Edits to an antibody Fv directed at the XisI protein

The starting design is an antibody Fv that sits against the XisI protein of an Acidobacteriota bacterium mainly through its heavy-chain loops. All structures and changes in binding described here are computed, and none comes from a laboratory measurement.

Target sequence: MDKLKKYREILRSIILRYANYNPSYSKTDWLPICDDERGEYLLVDVGWKENEERTYLTVFHFRIKNDKIYVEQDNTDASPVQQMLDAGVPKEDIVLAFYSPSHRKLTDFALA

Starting design: VH: QVQLQESGPGLVKPSETLSLTCTVSGSSLIVHEFHWVRQPPGKGLEGLGVIFPNGSASYNSALMSRVTISKDNSKSQVSLKMSSLTAADTAVYYCARQGKNFSLSVWGQGTTVTVSS VL: DIQMTQSPSSLSASLGDRVTISCSASQGISRYLNWYQQKPDGTVKLLIYYANILHSGVPSRFSGSGSGTDYTLTISSLQPEDIATYYCQQYYGFLATFGGGTKLEIK

Co-folded model of the target and the binder:
Amino acid sequence: MDKLKKYREILRSIILRYANYNPSYSKTDWLPICDDERGEYLLVDVGWKENEERTYLTVFHFRIKNDKIYVEQDNTDASPVQQMLDAGVPKEDIVLAFYSPSHRKLTDFALA
Amino acid sequence: QVQLQESGPGLVKPSETLSLTCTVSGSSLIVHEFHWVRQPPGKGLEGLGVIFPNGSASYNSALMSRVTISKDNSKSQVSLKMSSLTAADTAVYYCARQGKNFSLSVWGQGTTVTVSS
Amino acid sequence: DIQMTQSPSSLSASLGDRVTISCSASQGISRYLNWYQQKPDGTVKLLIYYANILHSGVPSRFSGSGSGTDYTLTISSLQPEDIATYYCQQYYGFLATFGGGTKLEIK
Repeated sequence: MDKLKKYREILRSIILRYANYNPSYSKTDWLPICDDERGEYLLVDVGWKENEERTYLTVFHFRIKNDKIYVEQDNTDASPVQQMLDAGVPKEDIVLAFYSPSHRKLTDFALA
Repeated sequence: QVQLQESGPGLVKPSETLSLTCTVSGSSLIVHEFHWVRQPPGKGLEGLGVIFPNGSASYNSALMSRVTISKDNSKSQVSLKMSSLTAADTAVYYCARQGKNFSLSVWGQGTTVTVSS
Repeated sequence: DIQMTQSPSSLSASLGDRVTISCSASQGISRYLNWYQQKPDGTVKLLIYYANILHSGVPSRFSGSGSGTDYTLTISSLQPEDIATYYCQQYYGFLATFGGGTKLEIK
């Protein structure tokens, strides 16, 4: 299995696993959006709460770019980065894109 | 959820070295920064230093000759060592995690350290 | 290290009053400034980050403003649960430095 096909499968697995965590009492949907062709992987929380408060936010956003995984958004206490490492993605292929380029220098992950 | 728990001796003698441990659960040591912050009785919060995901650290310049911050990723632990203690080092010592918004949004409960003969 | 000067050191106000707390940095910090509330039991809670962004779950009566070296925390209508000590904290250089604190009491 080539590297990028493996990465697509890993990212899809993470997105779909977390899509199943939404409690049945919730009025909002956790929508998995996986685009293998464009290399875009999102989990979106969308809907209306019981008190008519609007919910529209990105739970996860991962991208395959330059043969690496870019973590654009992680709005959870979970560790999707650790799950990527456990699945065999090397640190050199993970970019913490929610940090600025200068901040990334203070991590062991890829700069770009 | 993310939890931080400080541990270490409550009473230490002057001139000795303080060793504290912050045990981290539910959060990554390789993604987030961790801080040590202390508060002397009746006084304000004082940052001691920060450890970065790559293991490098930055220190309060007034204390940097006596302070070392380190971590053990496999044990999910962040450690503080402070040498040459005096009574002025009596304080509550907190560890805190820096969030992706660069704020200290998760704090431990703190551990009280008294420096006395 | 960046020095943070906070004023006043203590403040007494009536319920419903508008309260303003000031924080000044020894150099420009580009809005890399947070505000924290410490309750009497010692619990520390984030209120505002990046000078003016309200943290999730914080009441809308709290607001922040400022730029460069001068920043302000405002409570628009003081409530009983706002009895606390308030700290500003800069993160421009990654090393956290705090203001001296403002102890807020209700008359």

Binder residues carry H: for the heavy chain or L: for the light chain, target residues have no prefix, and numbering is sequential along each chain. In CDR-H1, H:I30 rests on F109, H:V31 lies against V81 and F98 with a backbone hydrogen bond to Y99, and H:E33 hydrogen-bonds to H103. In CDR-H2, H:F52, H:P53 and H:N54 cover L106 and T107. In CDR-H3, H:K100 lies along F98 and forms a salt bridge with D74, while H:F102 meets Y99 and H103. The framework residue H:V2 touches D77, and L:F94 in CDR-L3 contacts H103 and L106.

The first variant, H:E33D, is computed to be strongly positive for binding relative to the start. The shorter side chain keeps both the negative charge and the hydrogen bond to H103, so the contacts do not explain the size of the gain. This variant becomes the current lead.

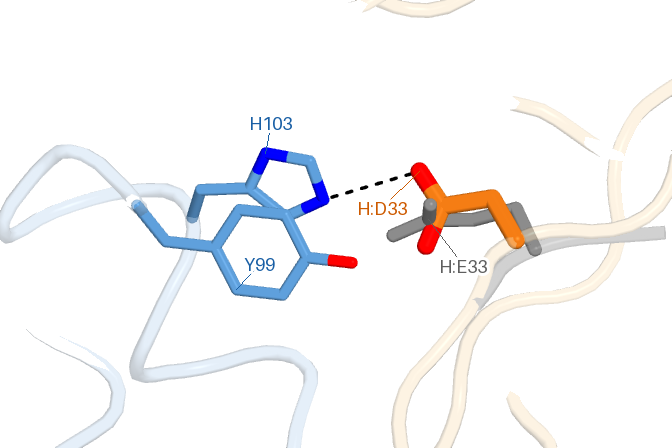
H:E33D beside Y99 and H103, with the old side chain in gray, the new one in orange and target residues in blue. Throughout, dashed lines are the polar contacts of just the one model drawn; the text goes by what most predictions agree on, which may be fewer bonds.

For the H:I30S+H:K100H+H:N101Y variant, predicted binding deteriorates sharply. Serine at H:30 gives up most of the contact with F109, and the CDR-H3 tyrosine only grazes Q73 and F98. H:H100 trades the D74 salt bridge for hydrogen bonds to Q73 and the D74 backbone. The binder shifts, and although new contacts form, the current lead's salt bridge from H:R97 to D77 is lost. Weaker pairing with these acidic residues may contribute, but no edit is isolated.

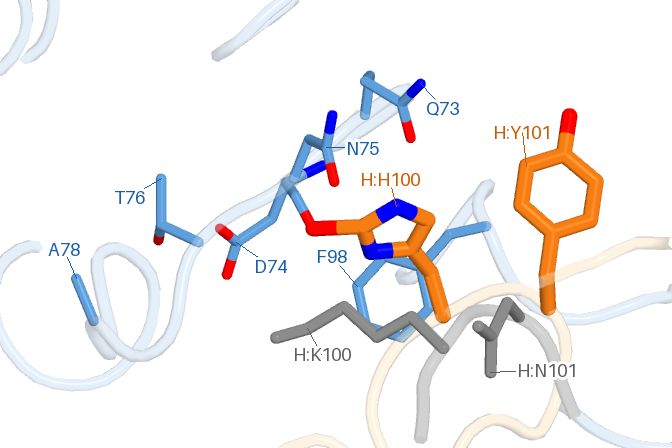
H:K100H and H:N101Y with Q73, D74, N75 and F98.

With H:D33E+H:S56K present, the binder's hold on the target is expected to loosen greatly. H:E33 still bonds to H103, while the CDR-H2 lysine loses the serine's faint contact with L106 and nearby H:N54 loses a hydrogen bond to the K105 backbone. Undoing the first edit could account for the drop, so the lysine's own effect is unclear.

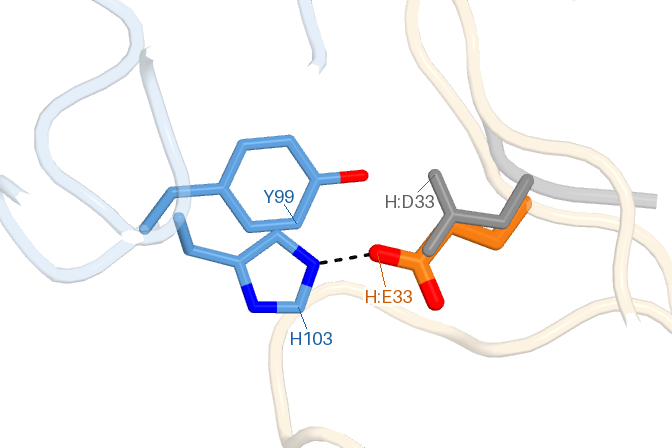
H:D33E beside Y99 and H103.

The next variant carries H:V31Y+H:P53E+L:F94L, and the predicted verdict is a severely impaired binder. It cannot be placed reliably on the target, so its contacts are unknown. In the current lead, H:V31 meets V81 and F109, H:P53 meets T107, and L:F94 meets H103 and L106. Crowding by tyrosine, a charge near nonpolar surface and the loss of an aromatic ring are all possible causes.

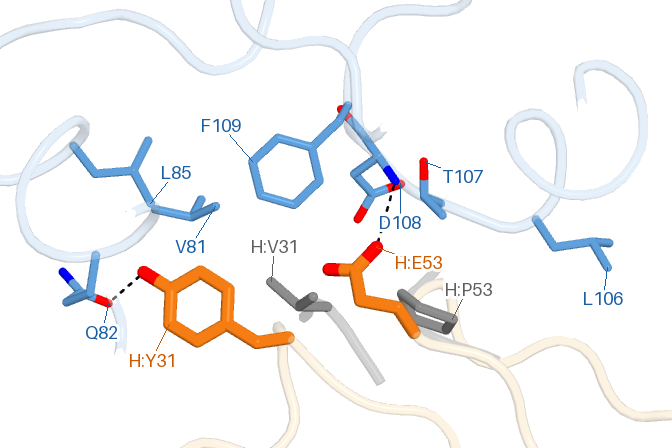
H:V31Y and H:P53E with V81, L106, T107 and F109.

Compared with the current lead, the binder carrying H:P53L+H:N54E+L:F94N shows a large loss of predicted affinity. Again no dependable binding geometry emerges. The replaced residues all contact the stretch from H103 to T107, where H:N54 bonds to the backbone of K105 and L106, so altering them together plausibly removes an anchor.

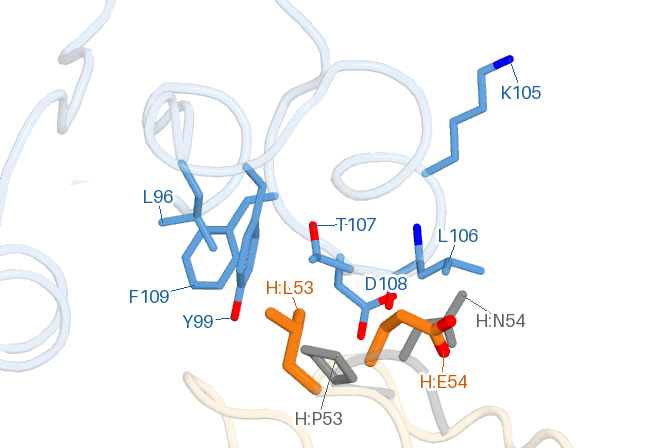
H:N54E and H:P53L, laid onto the earlier design's pose, with Y99, K105, L106 and T107.

For this binder, H:N54S is predicted to hinder binding. Serine keeps the main-chain hydrogen bond with L106 and stays against L106 and T107, but its side chain bonds to the backbone of L106 where asparagine reaches that of K105. The longer side chain appears to fit this helix end better.

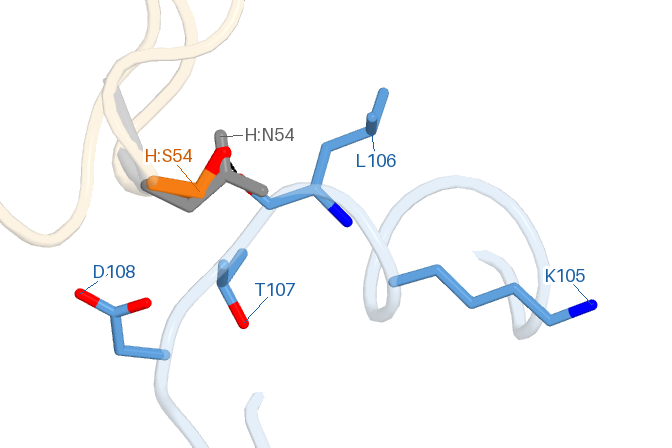
H:N54S beside K105, L106, T107 and D108.

Computed against the current lead, H:I30S+H:P53M+H:K100H is positive for binding. Where proline touches only T107, methionine extends across L96, Y99, T107 and F109 and adds a main-chain hydrogen bond with L106. H:S30 leaves F109 to bond with K91, and H:H100 replaces the D74 salt bridge with a hydrogen bond while lying against V81 and F98. The binder shifts, bringing H:H32 to S79 and H:D33 to Y99.

The serine and histidine also occur in the much poorer second variant, which suggests that a flexible, nonpolar methionine suits this hydrophobic patch. That variant also carries H:N101Y, however, so the credit cannot be assigned. All three edits are carried forward.

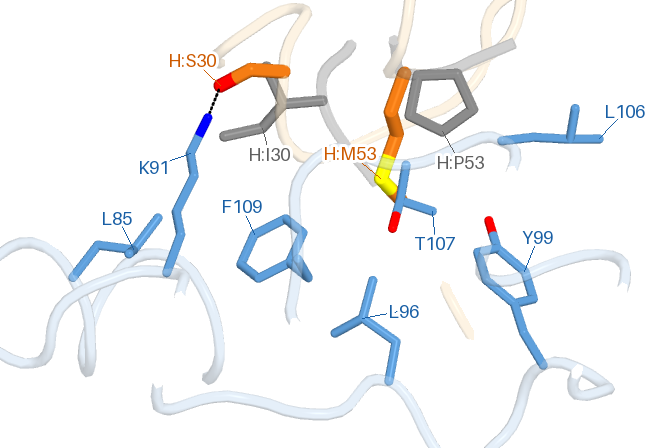
H:P53M and H:I30S with K91, L96, Y99, T107 and F109.

For the H:D33E+H:N101Y variant, modelled binding deteriorates markedly. Glutamate reaches H103 as well as Y99, but tyrosine gives up the asparagine's main-chain bond with D74 and its contact with N75, settling on F98. The binder moves, and H:S30, H:V31 and H:M53 lose K91, V81 and Y99, respectively. Both variants with H:N101Y shift and fare badly, which suggests that the ring is too bulky here.

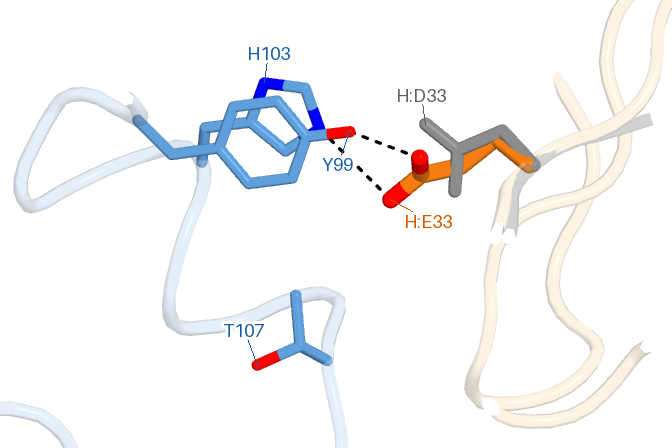
H:D33E with Y99, H103 and T107.

Provided H:D33E+H:G99S is present, the binder's hold is expected to tighten. H:E33 bonds to both Y99 and H103, whereas aspartate reaches only Y99. In CDR-H3, serine adds a hydrogen bond to D77 where glycine has no lasting contact. D77 also gains a salt bridge from H:R97 and a hydrogen bond from H:S105, an arrangement well suited to a carboxylate, while light-chain contacts with N75 and L57 weaken. Neither edit is tested alone in this setting, and both enter the current lead.

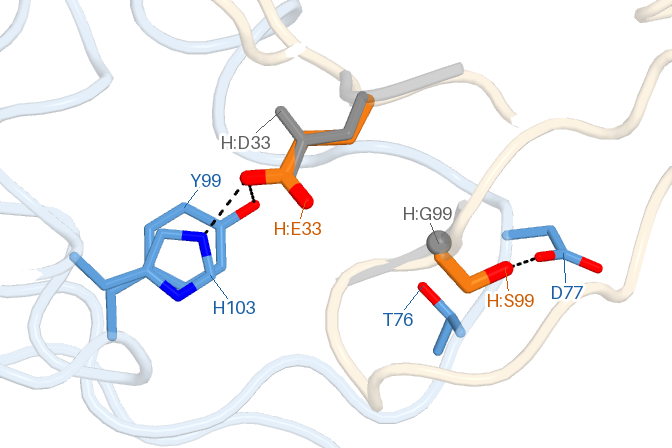
H:D33E and H:G99S with T76, D77, Y99 and H103.

For H:F52I+H:N54I+L:Y49S, the computed verdict is a much poorer binder. Both isoleucines still meet L106, but H:I54 has no polar side chain to bond with the K105 backbone. In the light-chain framework, serine loses the tyrosine's contact with N75. The salt bridge from H:R97 to D77 also disappears, and new contacts elsewhere apparently fail to compensate.

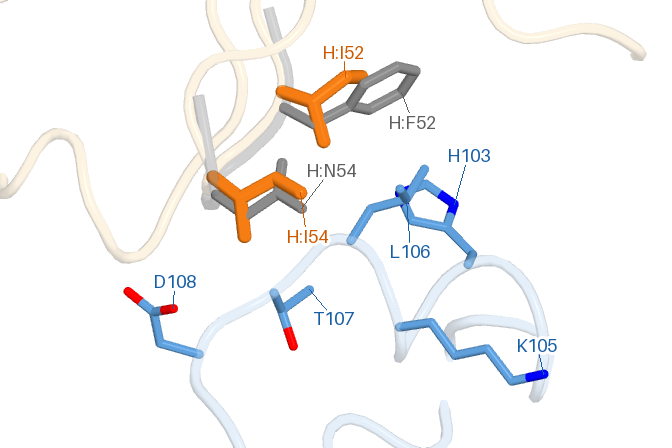
H:N54I and H:F52I with H103, K105, L106 and T107.

Relative to the current lead, the binder carrying H:M53P+H:H100D+H:L104M shows a steep fall in predicted affinity. Its placement is too uncertain for contacts to be read. Proline presumably forfeits the methionine's reach to L96, Y99 and F109, and aspartate would put a negative charge beside D74. H:L104 in CDR-H3 has no stable target contact to lose, though an indirect effect is possible.

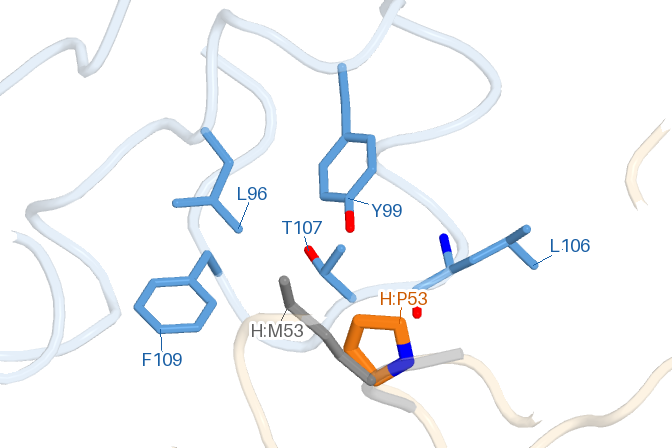
H:M53P with L96, Y99, L106, T107 and F109.

On its own, H:V31G hinders modelled binding. Glycine loses the valine's contact with V81 and only brushes F109. H:S28 gains a bond to Q82, but H:N54 leaves T107 and H:R97 loses its salt bridge. The valine probably both covers nonpolar surface and steadies CDR-H1.

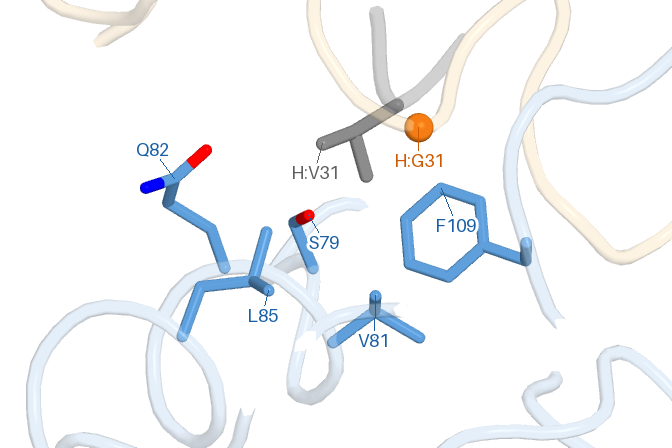
H:V31G with S79, V81, Q82 and F109.

The computed effect of H:S99H is negative for binding. Histidine lies against D77 and bonds to its backbone, replacing the serine's bond to the side chain. H:R97 and H:S105 lose their salt bridge and hydrogen bond to that carboxylate, which suggests that the ring crowds the site.

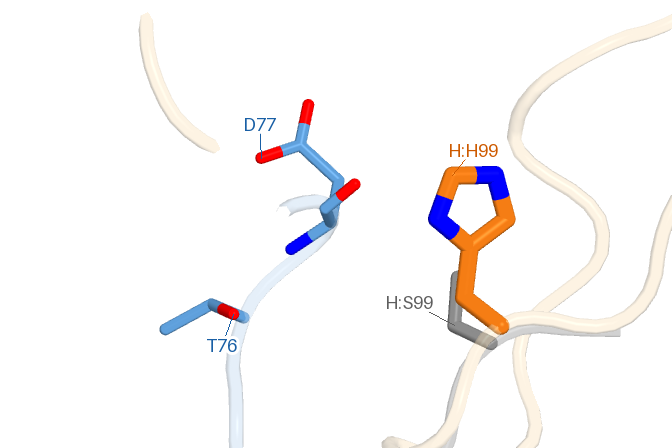
H:S99H beside T76 and D77.

For the H:H100W variant, binding is predicted to deteriorate severely. Tryptophan stays against D74, V81 and F98 and also reaches L96, but loses the hydrogen bond to D74. H:S30 parts from K91 and H:V31 from V81, and the H:R97 salt bridge breaks. The larger ring seems to gain nonpolar contact at the expense of the surrounding fit.

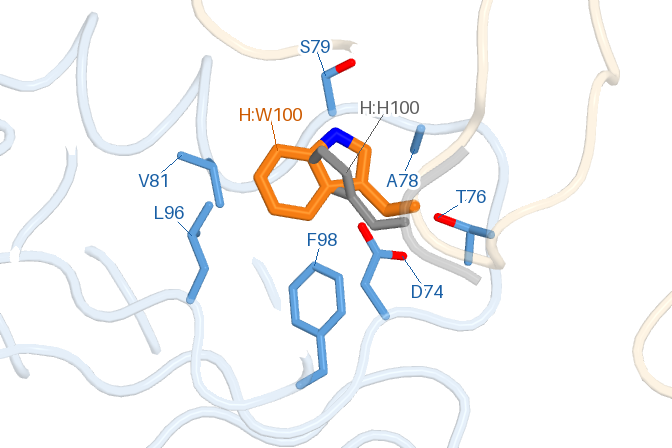
H:H100W with D74, V81, L96 and F98.

With L:I53A present, the binder's grip is expected to stay about the same. This CDR-L2 isoleucine only skims L57, and alanine makes no persistent contact, while H:N101 gains a hydrogen bond to N75. The position appears peripheral, and the edit is not carried forward.

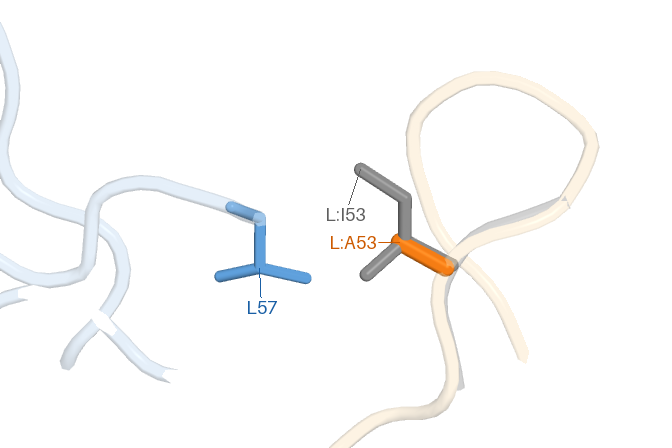
L:I53A beside L57.

The variant H:F102P+H:S105G+L:I53V is predicted to be an impaired binder. Proline keeps contact with Y99 but loses the phenylalanine's contact with F98, and glycine has no hydroxyl to offer D77. The H:R97 salt bridge and the bond from H:H100 to D74 also go. L:V53 makes only a glancing contact with N75, and since alanine is tolerated there, the CDR-H3 edits are the likelier cause.

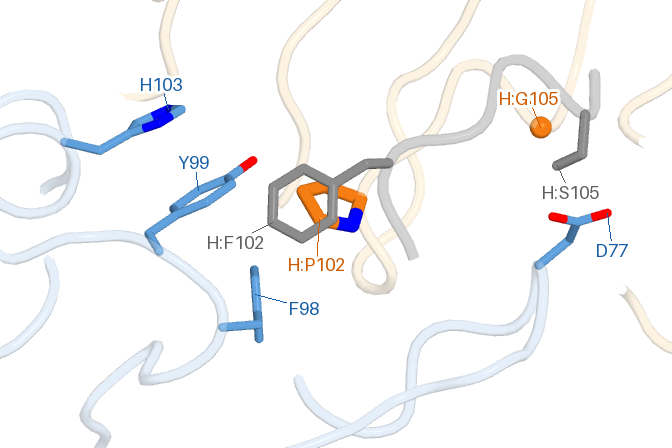
H:F102P and H:S105G with D77, F98, Y99 and H103.

In comparison to the current lead, the binder carrying H:S56Q shows essentially no change in predicted affinity. Glutamine rests against L106, which serine scarcely reaches. The added contact may matter little because H:F52, H:N54 and L:F94 already surround that leucine. The current lead is retained.

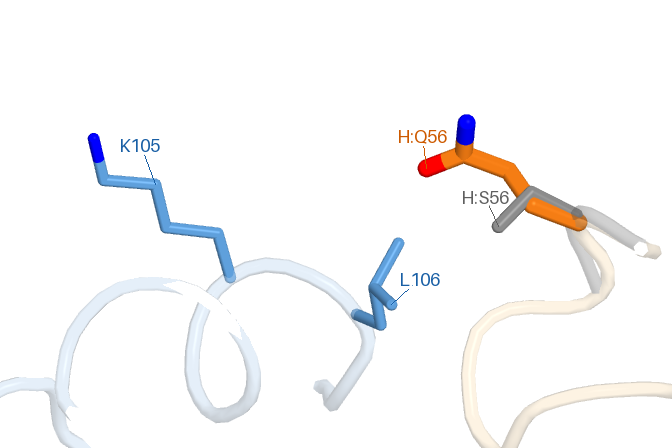
H:S56Q beside K105 and L106.

For this binder, H:N54D+H:S99A+L:L54F is computed to be roughly binding-neutral. Aspartate loses the bond to the K105 backbone but keeps the asparagine's other contacts with L106 and T107. Alanine touches D77 without bonding to it, the CDR-L2 phenylalanine stays at the fringe near K49 and E53, and L:Y49 gains a bond to the N75 backbone. Unless the edits offset one another, size and shape may matter more at H:54 and H:99 than either lost hydrogen bond. The edits are not adopted.

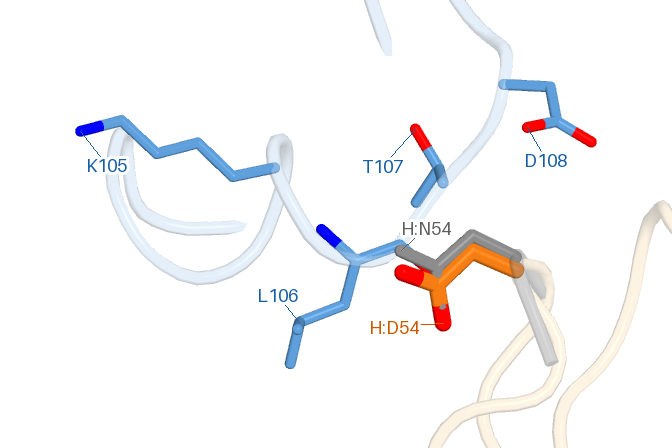
H:N54D beside K105, L106, T107 and D108.

The best design overall is the ninth variant, which differs from the start by H:I30S+H:P53M+H:G99S+H:K100H, with H:33 back at its original glutamate. Its predicted binding is far better than that of the start, and its interface is modelled with confidence.

Final design: VH: QVQLQESGPGLVKPSETLSLTCTVSGSSLSVHEFHWVRQPPGKGLEGLGVIFMNGSASYNSALMSRVTISKDNSKSQVSLKMSSLTAADTAVYYCARQSHNFSLSVWGQGTTVTVSS VL: DIQMTQSPSSLSASLGDRVTISCSASQGISRYLNWYQQKPDGTVKLLIYYANILHSGVPSRFSGSGSGTDYTLTISSLQPEDIATYYCQQYYGFLATFGGGTKLEIK

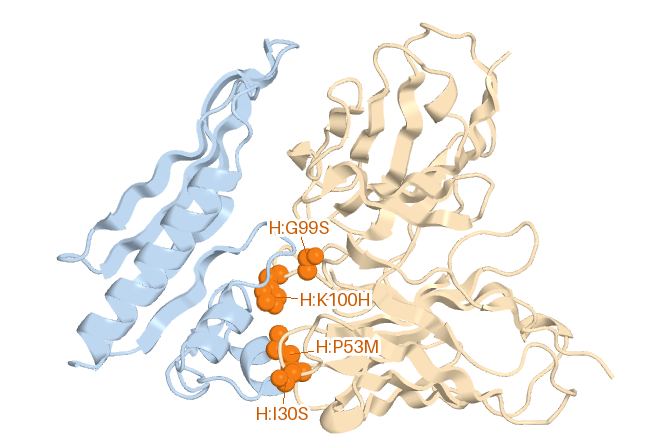
The final complex, with the target in pale blue, the binder in pale orange and the side chains that differ from the start as orange spheres.

The predictions favor a binder that meets the target's acidic loop with hydrogen-bond donors and a positive charge. D77 is best served by H:R97 and H:S105 with a small residue at H:99, either serine or possibly alanine, and loss of the H:R97 salt bridge recurs among the poorer variants. D74 suits histidine at H:100, which also covers V81 and F98, and the main chain of asparagine at H:101.

On the nonpolar surface, they favor valine at H:31 against V81, a long, flexible methionine at H:53 across L96, Y99 and F109, and phenylalanine at H:102 against F98 and Y99. Around L106 they favor a polar side chain of asparagine's shape at H:54, with aromatic rings at H:52 and L:94. The evidence for the methionine and these phenylalanines comes only from combined edits. H:S30 bonds to K91, and an acid at H:33 engages Y99 and H103, its preferred length apparently depending on the surrounding edits.

The predictions argue against a ring at H:99, tryptophan at H:100, glycine at H:31 and serine at H:54, and less directly against tyrosine at H:101 or an acid facing D74. Edits at the rim, at H:56, L:53 and L:54, show no sign of improving predicted binding.